Reading a nanobody against bS20c, one change at a time

The target is small ribosomal subunit protein bS20c from Rhodophyta: MSKNLSATKRTQISIRNRFRNRIYKSTIKTLTKKYLASLHNSNYDHALSNLAILYSKIDKAIKRGVIHKNNGSRKKSSLARAMKNALQ
The starting binder is a nanobody, numbered straight along its chain: QVQLQESGGGLVQAGGSLRLSCAASEHSLLYLQMGWFRQAPGKEREFVAAISLADGSTYYADSVKGRFTISRDNAKRTQYLQMSSLKPEDTAVYYCAASASLDYESDEDDYDYWGQGTQVTVSS

In silico complex, binder last:
């Protein structure tokens, strides 16, 4: 309801939020690639560590509103399924 | 390694149709955002189409809207690009691409894995 922020301050907050969101997305992308590479190389100890970190980062991204809850949940499911498929 | 292999390219008459396929190793379609790019001779590689992992929403470059349809079949580990009403300016090498991003991407710099490409030639 309140629109008390100045146009300049609102613009600065929008720019800061875009950078923060980009950092979250970039981090999750990098960790996903490391996780998949660990699975491909059968390095399951590293893959499990990466998966735990990924879950934490995805949950934080959801909490911060960087991604929608449904998108985050589907990503976590997909990552877990990748481990299950690699172990078969 | 995620491996992508395009097929279905070839020579087709203007106004014709062609369906490209992209086979993905393992279950990559379940984990990655998938898209198509193309590169005409002497031009930069450009975005064609993408499909969102989250909800299956599809996205298209303006130049192909209404003529091209992207889809995927997770059971066959394949994504498709159905091309209709083809024009000579659609002549290009078409690339299947995949991204580890959380959402669909239209910038080639955001795609992490690439196929070798398949040639599509549309004669007038």
The verdicts below derive from interface scores calculated on predicted structures, so poses and outcomes alike are computed, not measured.

Estimate whether Leu30Tyr together with Ala54Trp improves, impairs, or maintains binding. Leu30 sits in the binder's CDR1 and Ala54 in its CDR2. The starting design has no reliably modelled pose, so we cannot say what either residue touches.

Prediction: Likely maintains. The candidate ranks about level with the starting design, which remains the current lead. Tyr30 and Trp54 have no dependable placement either, so the model offers no contact-based reason why two large aromatic side chains make so little difference.

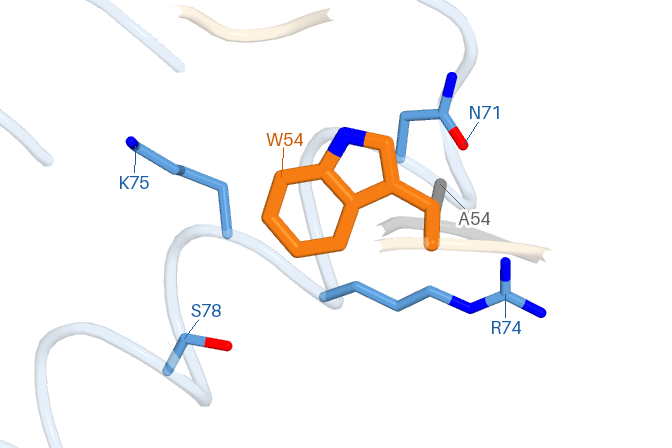
Ala54Trp in close-up, with the old side chain gray, the new one orange, and target residues Asn71, Arg74, Lys75 and Ser78 blue. Only one of the repeated predictions is pictured each time, with dashes for its possible hydrogen bonds; the text counts only contacts that most of the models share.

We are trying to decide which designs to keep, so may I ask whether the candidate carrying Leu102Lys and Tyr113Phe should bind the target worse than the current lead? Both positions are in the binder's CDR3, and their contacts in the lead are still unknown.

Prediction: Yes, worse than the current lead, which stays as it was. No trustworthy pose appears for the new residues. One plausible inference is that Lys102 brings positive charge towards a target already rich in lysine and arginine, but the pair was tested together and Tyr113Phe may share the blame.

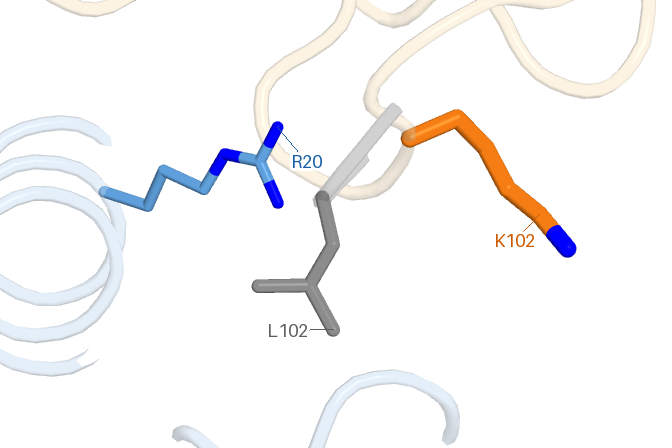
Leu102Lys in close-up, with the old binder laid onto the new pose and target residue Arg20 shown.

Could I trouble you to assess whether Leu30Phe plus Tyr31Met turns this binder into a better or a worse binder? These are neighbors in CDR1, and nothing firm is known about what Leu30 or Tyr31 touches in the lead.

Prediction: A worse binder. The current lead is kept. Phe30 and Met31 are both hydrophobic, so the candidate has no shortage of greasy surface, yet it still lacks a dependable pose. The contacts do not tell us which mutation does the harm, or how.

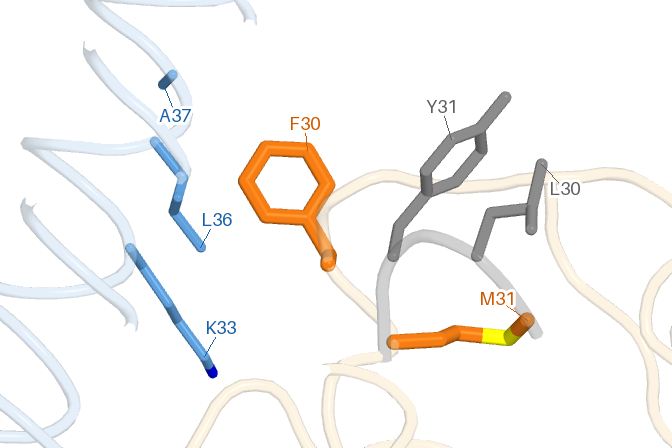
Tyr31Met and Leu30Phe in close-up, with the old binder laid onto the new pose and target residues Lys33, Leu36 and Ala37 shown.

Could you possibly give me your verdict on Gln33His with Asp110Glu: a help, a hindrance, or neither for binding the target? Gln33 is in CDR1 and Asp110 in CDR3, and the lead still gives no reliable contacts for either.

Prediction: A help, and a large one. Both mutations are carried forward in a new current lead, which now has a usable pose. Glu110 packs against the target's Lys25, forms salt bridges with Lys25 and Lys29, and makes a backbone hydrogen bond to Lys29. His33 has no steady target contact. Glutamate keeps aspartate's negative charge on a longer side chain, which may help it reach these lysines, though the two mutations were not separated.

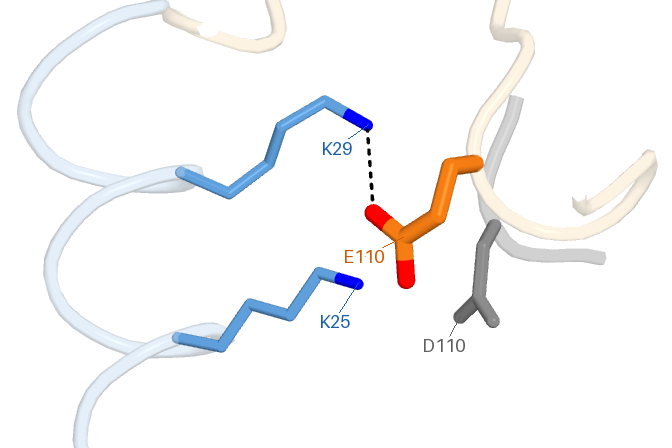
Asp110Glu in close-up, with target residues Lys25 and Lys29 shown.

Is there any binding benefit from Leu32Trp combined with Leu102Met? In the current lead, the binder's Leu32, in CDR1, packs on the target's Leu36. Its Leu102, in CDR3, packs on Thr32, Lys75 and Leu79.

Prediction: None. The pair is a liability, and a severe one, so the current lead stands. The candidate loses its confident pose, and with it any clear view of Trp32 or Met102. Tryptophan is much bulkier than leucine and may not fit beside Leu36, while methionine is a milder change. The pair leaves their shares unresolved.

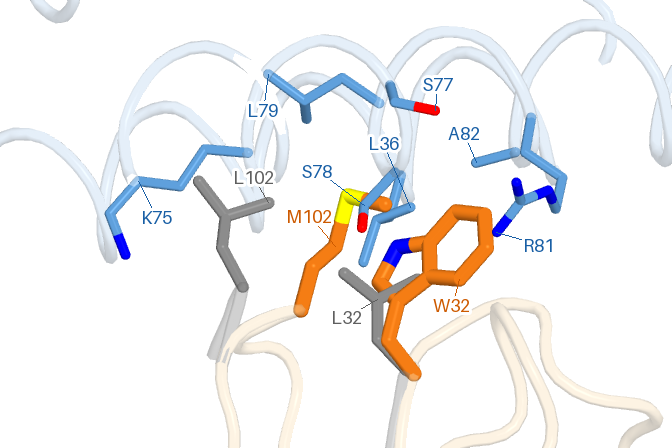
Leu102Met and Leu32Trp in close-up, with the variant laid onto the earlier design's pose and target residues including Leu36, Lys75, Leu79 and Ala82 shown.

Estimate whether Leu32Gly with Leu102Phe improves, impairs, or maintains binding. The same two leucines are in play: Leu32 against the target's Leu36, and Leu102 against Thr32, Lys75 and Leu79.

Prediction: Likely impairs, by a wide margin. The current lead is unchanged. Neither Gly32 nor Phe102 settles into a confident position. Glycine has no side chain to fill the space by Leu36, and phenylalanine is larger than the leucine it replaces, so a change of size at either position could plausibly upset the fit.

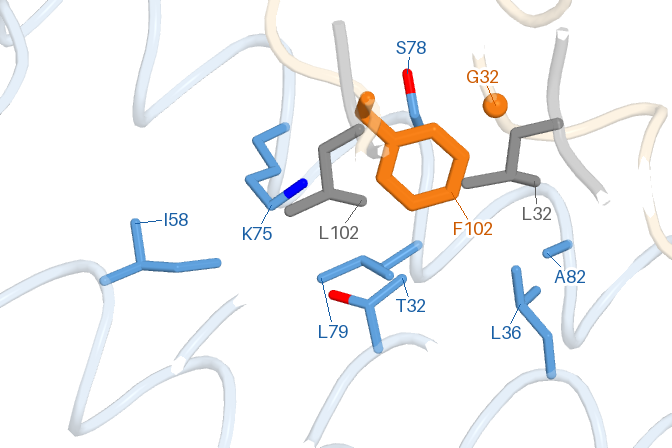
Leu102Phe and Leu32Gly in close-up, with target residues including Thr32, Leu36, Lys75 and Leu79 shown.

We still have to choose which designs to keep, so may I ask whether the candidate with Leu30Ser and Asp112Lys should bind worse than the current lead? The binder's Leu30 packs on the target's Ala37 and His40, while Asp112, in CDR3, forms salt bridges with Lys29 and Lys33.

Prediction: Yes, far worse than the current lead, which is retained. The pose is no longer dependable. The likeliest reason is charge: Lys112 would place a positive group where a negative one had faced two lysines. Serine is also smaller and more polar than leucine, so Leu30Ser may contribute.

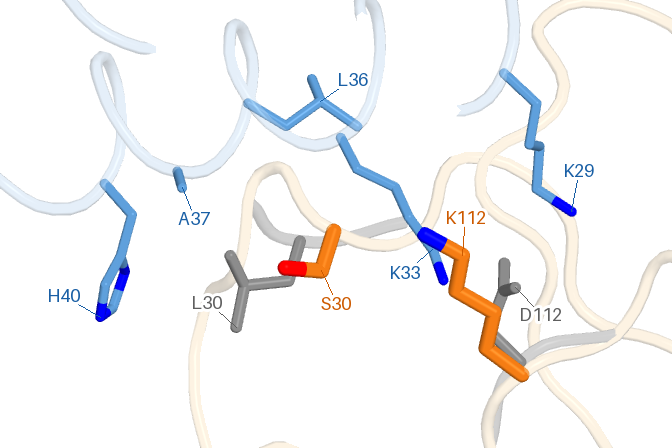
Leu30Ser and Asp112Lys in close-up, with the variant laid onto the earlier design's pose and target residues Lys29, Lys33, Leu36, Ala37 and His40 shown.

Could I trouble you to assess whether Leu32Met with Glu105Asp makes a better or a worse binder? Leu32 packs on the target's Leu36, and the binder's Glu105, in CDR3, forms a salt bridge with Lys25.

Prediction: A worse binder, by a large step, and the current lead holds. Both replacements look conservative, yet no confident pose survives. Aspartate keeps the charge but is shorter than glutamate, so it may fall short of Lys25. Met32 remains hydrophobic, and its part in the loss cannot be isolated.

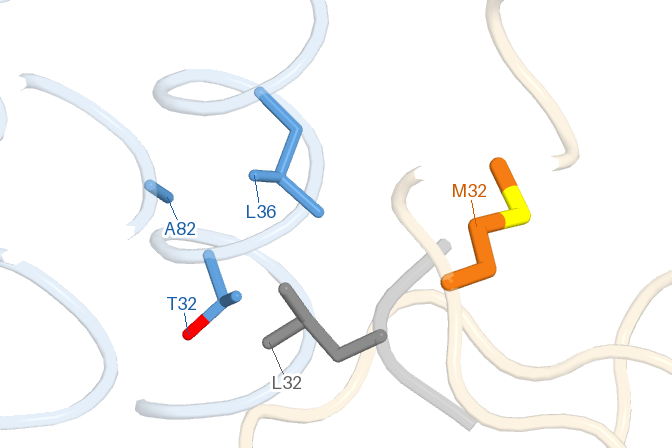
Leu32Met in close-up, with the variant laid onto the earlier design's pose and target residues Thr32, Leu36 and Ala82 shown.

What is your verdict on Ser99Pro with Asp112Thr: a help, a hindrance, or neither? Both lie in CDR3. Ser99 only grazes the target's Lys29, while Asp112 forms salt bridges with Lys29 and Lys33.

Prediction: A hindrance, and a large one. Neither mutation is kept. The candidate has no reliable pose. Threonine carries no charge, so it cannot replace the salt bridges of Asp112, which is probably part of the problem. Proline also restricts the backbone, so Ser99Pro cannot be cleared.

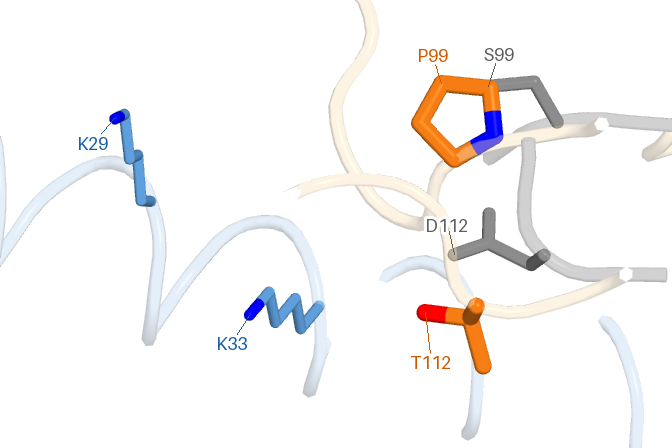
Asp112Thr and Ser99Pro in close-up, with target residues Lys29 and Lys33 shown.

Any binding benefit from Ser57Arg and Tyr104Ile? Ser57 is in CDR2 and Tyr104 in CDR3, and in the current lead neither makes a steady contact with the target.

Prediction: Yes, a predicted benefit of plain size. Both mutations join the current lead. The new contacts explain little: Arg57 comes close to the target's Arg74, a pairing of like charges that should be unfavorable on its own, and Ile104 still has no steady contact. The source of the gain stays open.

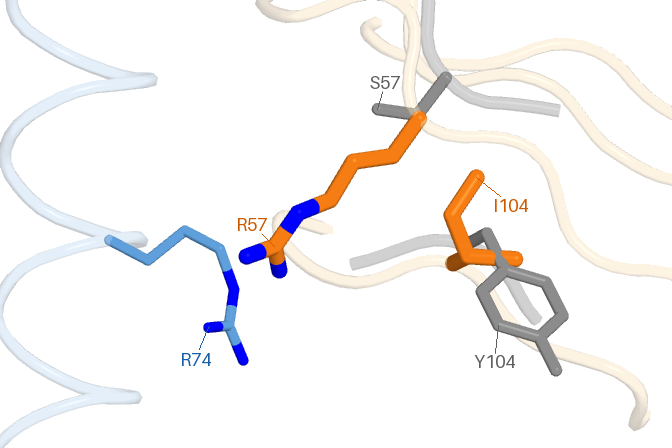
Ser57Arg and Tyr104Ile in close-up, with target residue Arg74 shown.

Estimate whether Ala54Gly with Ala100Tyr improves, impairs, or maintains binding. The binder's Ala54, in CDR2, makes a backbone hydrogen bond to the target's Arg81. Ala100, in CDR3, packs on Lys33.

Prediction: Likely impairs, and heavily. The current lead is unaltered. The confident pose disappears, so the fate of both contacts is unclear. Tyrosine is far larger than alanine and may crowd the space beside Lys33. Glycine could loosen the loop at position 54, and the pair does not tell us which matters more.

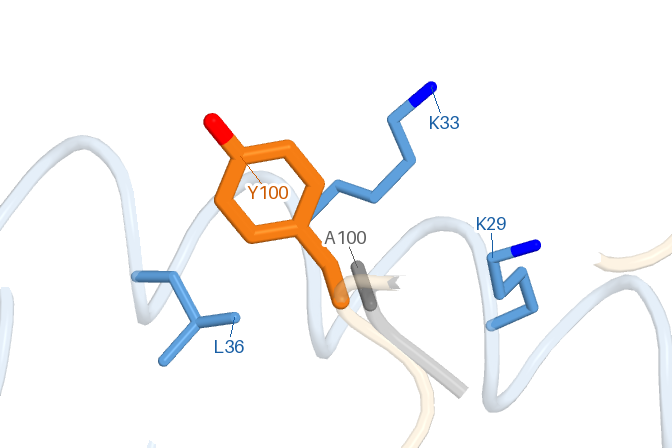
Ala100Tyr in close-up, with the variant laid onto the earlier design's pose and target residues Lys29, Lys33 and Leu36 shown.

Which designs do we keep: should the candidate with Ala100Gln and Asp112Gln bind the target worse than the current lead? Ala100 packs on the target's Lys33. Asp112 also packs there and forms salt bridges with Lys29 and Lys33.

Prediction: Yes, far worse, so the lead carries on without them. No dependable pose remains. Glutamine is polar but uncharged, so at position 112 it cannot supply the negative charge that faces the two lysines. At position 100 it is bulkier than alanine, which may add to the trouble.

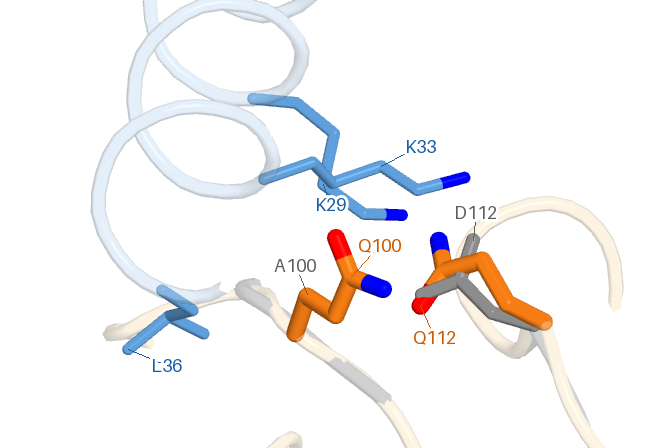
Ala100Gln and Asp112Gln in close-up, with the variant laid onto the earlier design's pose and target residues Lys29, Lys33 and Leu36 shown.

Does Leu30Arg with Arg57Val turn this binder into a better or a worse one? Leu30 packs on the target's His40, and Arg57 sits near Arg74 with its like charge.

Prediction: A worse binder, by a large margin, and the current lead remains. This time there are contacts to read. Arg30 still packs on His40, Val57 has no steady contact, and the binder's Leu102 exchanges its packing on Thr32 for packing on Ile28. Removing the like charge at position 57 does not rescue the candidate. Adding positive charge at position 30, against so basic a target, may be costly, but these contacts do not fully account for the size of the drop.

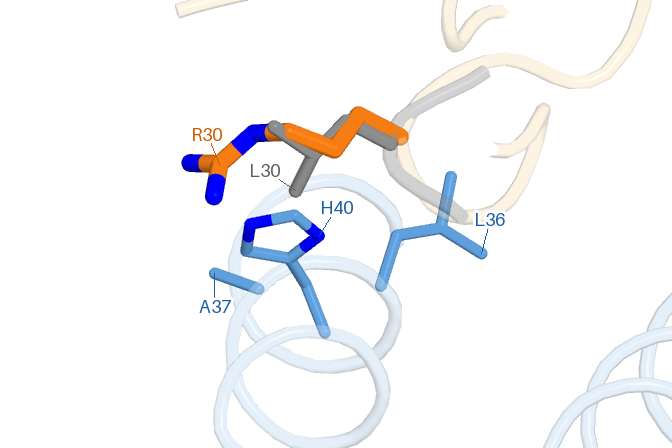
Leu30Arg in close-up, with target residues Leu36, Ala37 and His40 shown.

Your verdict, please, on Ala100Met with Leu102Phe: a help, a hindrance, or neither? Ala100 packs on the target's Lys33, and Leu102 packs on Thr32, Lys75 and Leu79.

Prediction: A hindrance, again a large one. The current lead is untouched. Both new side chains are hydrophobic but bigger than those they replace, and the model finds no confident pose. Excess bulk is a reasonable inference, though either mutation could be responsible.

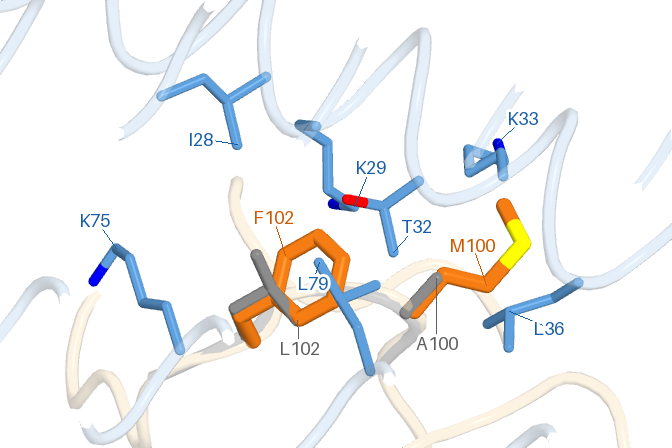
Leu102Phe and Ala100Met in close-up, with the variant laid onto the earlier design's pose and target residues including Thr32, Lys33, Lys75 and Leu79 shown.

Is any binding benefit to be had from Ala54Ile and Ser106Tyr? Ala54 makes its backbone hydrogen bond to the target's Arg81, and Ser106, in CDR3, has no steady target contact.

Prediction: Yes, a predicted benefit, plain rather than dramatic. Both mutations enter the current lead. Ile54 keeps the backbone hydrogen bond and also packs on Arg81, as its larger side chain might allow. Tyr106 still has no steady contact. Elsewhere, Glu110 gains a salt bridge with Lys25. Ile54 offers the more visible reason, but the mutations arrived together.

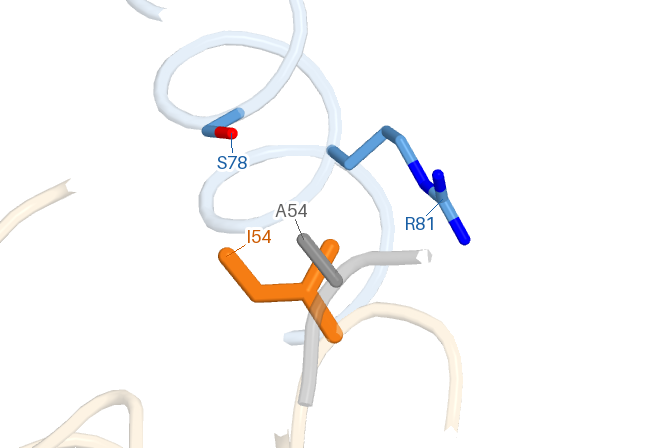
Ala54Ile in close-up, with target residues Ser78 and Arg81 shown.

Estimate whether Leu29Phe with Arg57Asp improves, impairs, or maintains binding. The binder's Leu29, in CDR1, packs on the target's His40 and Ala86. Arg57 lies near the like-charged Arg74.

Prediction: Likely impairs, and strongly. The current lead is kept. On charge alone, Asp57 might be expected to suit Arg74, yet the confident pose is lost. Phenylalanine is larger than leucine and may fit poorly by His40 and Ala86, but the contacts cannot apportion the damage.

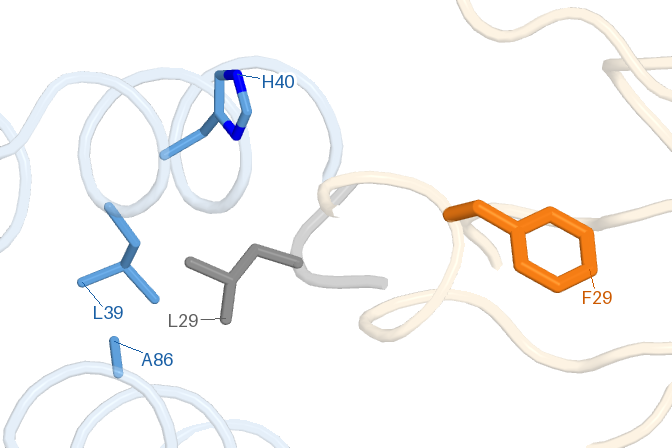
Leu29Phe in close-up, with the variant laid onto the earlier design's pose and target residues Leu39, His40 and Ala86 shown.

Keep or discard: should the candidate with Leu102Phe and Asp103Leu bind worse than the current lead? Leu102 packs on the target's Thr32, Lys75 and Leu79, and its neighbor Asp103 forms a salt bridge with Lys75.

Prediction: Yes, far worse than the current lead. No reliable pose is left. Leucine at position 103 cannot form the salt bridge with Lys75, a likely cost, while the larger Phe102 may disturb the packing next door.

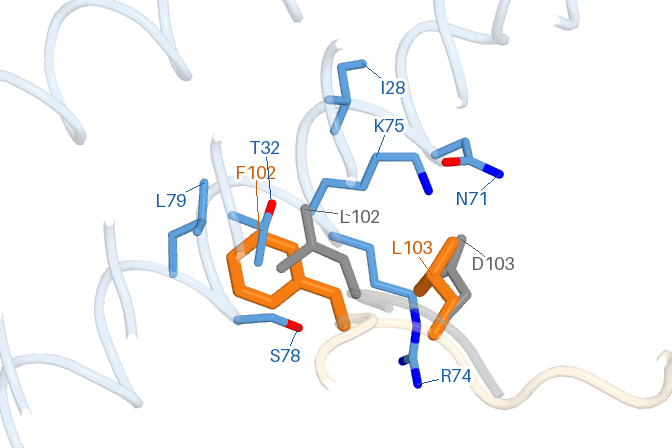
Leu102Phe and Asp103Leu in close-up, with the variant laid onto the earlier design's pose and target residues including Thr32, Arg74, Lys75 and Leu79 shown.

The overall best is therefore the lead carrying Gln33His, Ala54Ile, Ser57Arg, Tyr104Ile, Ser106Tyr and Asp110Glu. It is predicted to be far better than the starting design, though its modelled interface is only moderately confident: QVQLQESGGGLVQAGGSLRLSCAASEHSLLYLHMGWFRQAPGKEREFVAAISLIDGRTYYADSVKGRFTISRDNAKRTQYLQMSSLKPEDTAVYYCAASASLDIEYDEDEYDYWGQGTQVTVSS

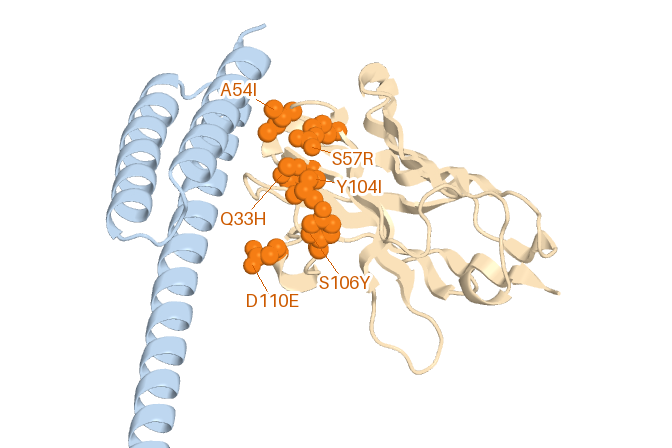
The whole final complex, with the target pale blue, the binder pale orange, and the side chains that differ from the start shown as orange spheres.

What does this target want from a binder? The predictions favor negative charge in CDR3, set against a lysine-rich helical surface. Asp103 faces Lys75, Glu105 faces Lys25, Glu110 faces Lys25 and Lys29, and Asp112 faces Lys29 and Lys33. At position 112, lysine, threonine and glutamine all accompany large predicted losses, which favors keeping the acid, although each came with a partner mutation. Length may matter too: glutamate arrives with a gain at position 110, and shortening Glu105 accompanies a loss.

Between the charges, the predictions favor modest hydrophobic side chains. Leu29 packs by His40 and Ala86, Leu30 by His40, Leu32 by Leu36, and Leu102 by Thr32, Lys75 and Leu79. No replacement tried at positions 29, 32 or 102 helps, whether larger, smaller or similar in size, but none was tested alone. Position 30 is less clear: tyrosine was neutral in the starting design, while phenylalanine, serine and arginine came with losses. Ala100, beside Lys33, seems best left small.

In CDR2, isoleucine at position 54 is favored for its packing on Arg81, while Asp55 forms a salt bridge with Arg74. Arg57 is a puzzle: it arrived with a gain despite its like-charged neighbor, and both attempts to replace it came with losses. The things to avoid, as far as these predictions go, are giving up CDR3 acids, adding positive charge at positions 30, 102 or 112, and enlarging residues that already fit snugly.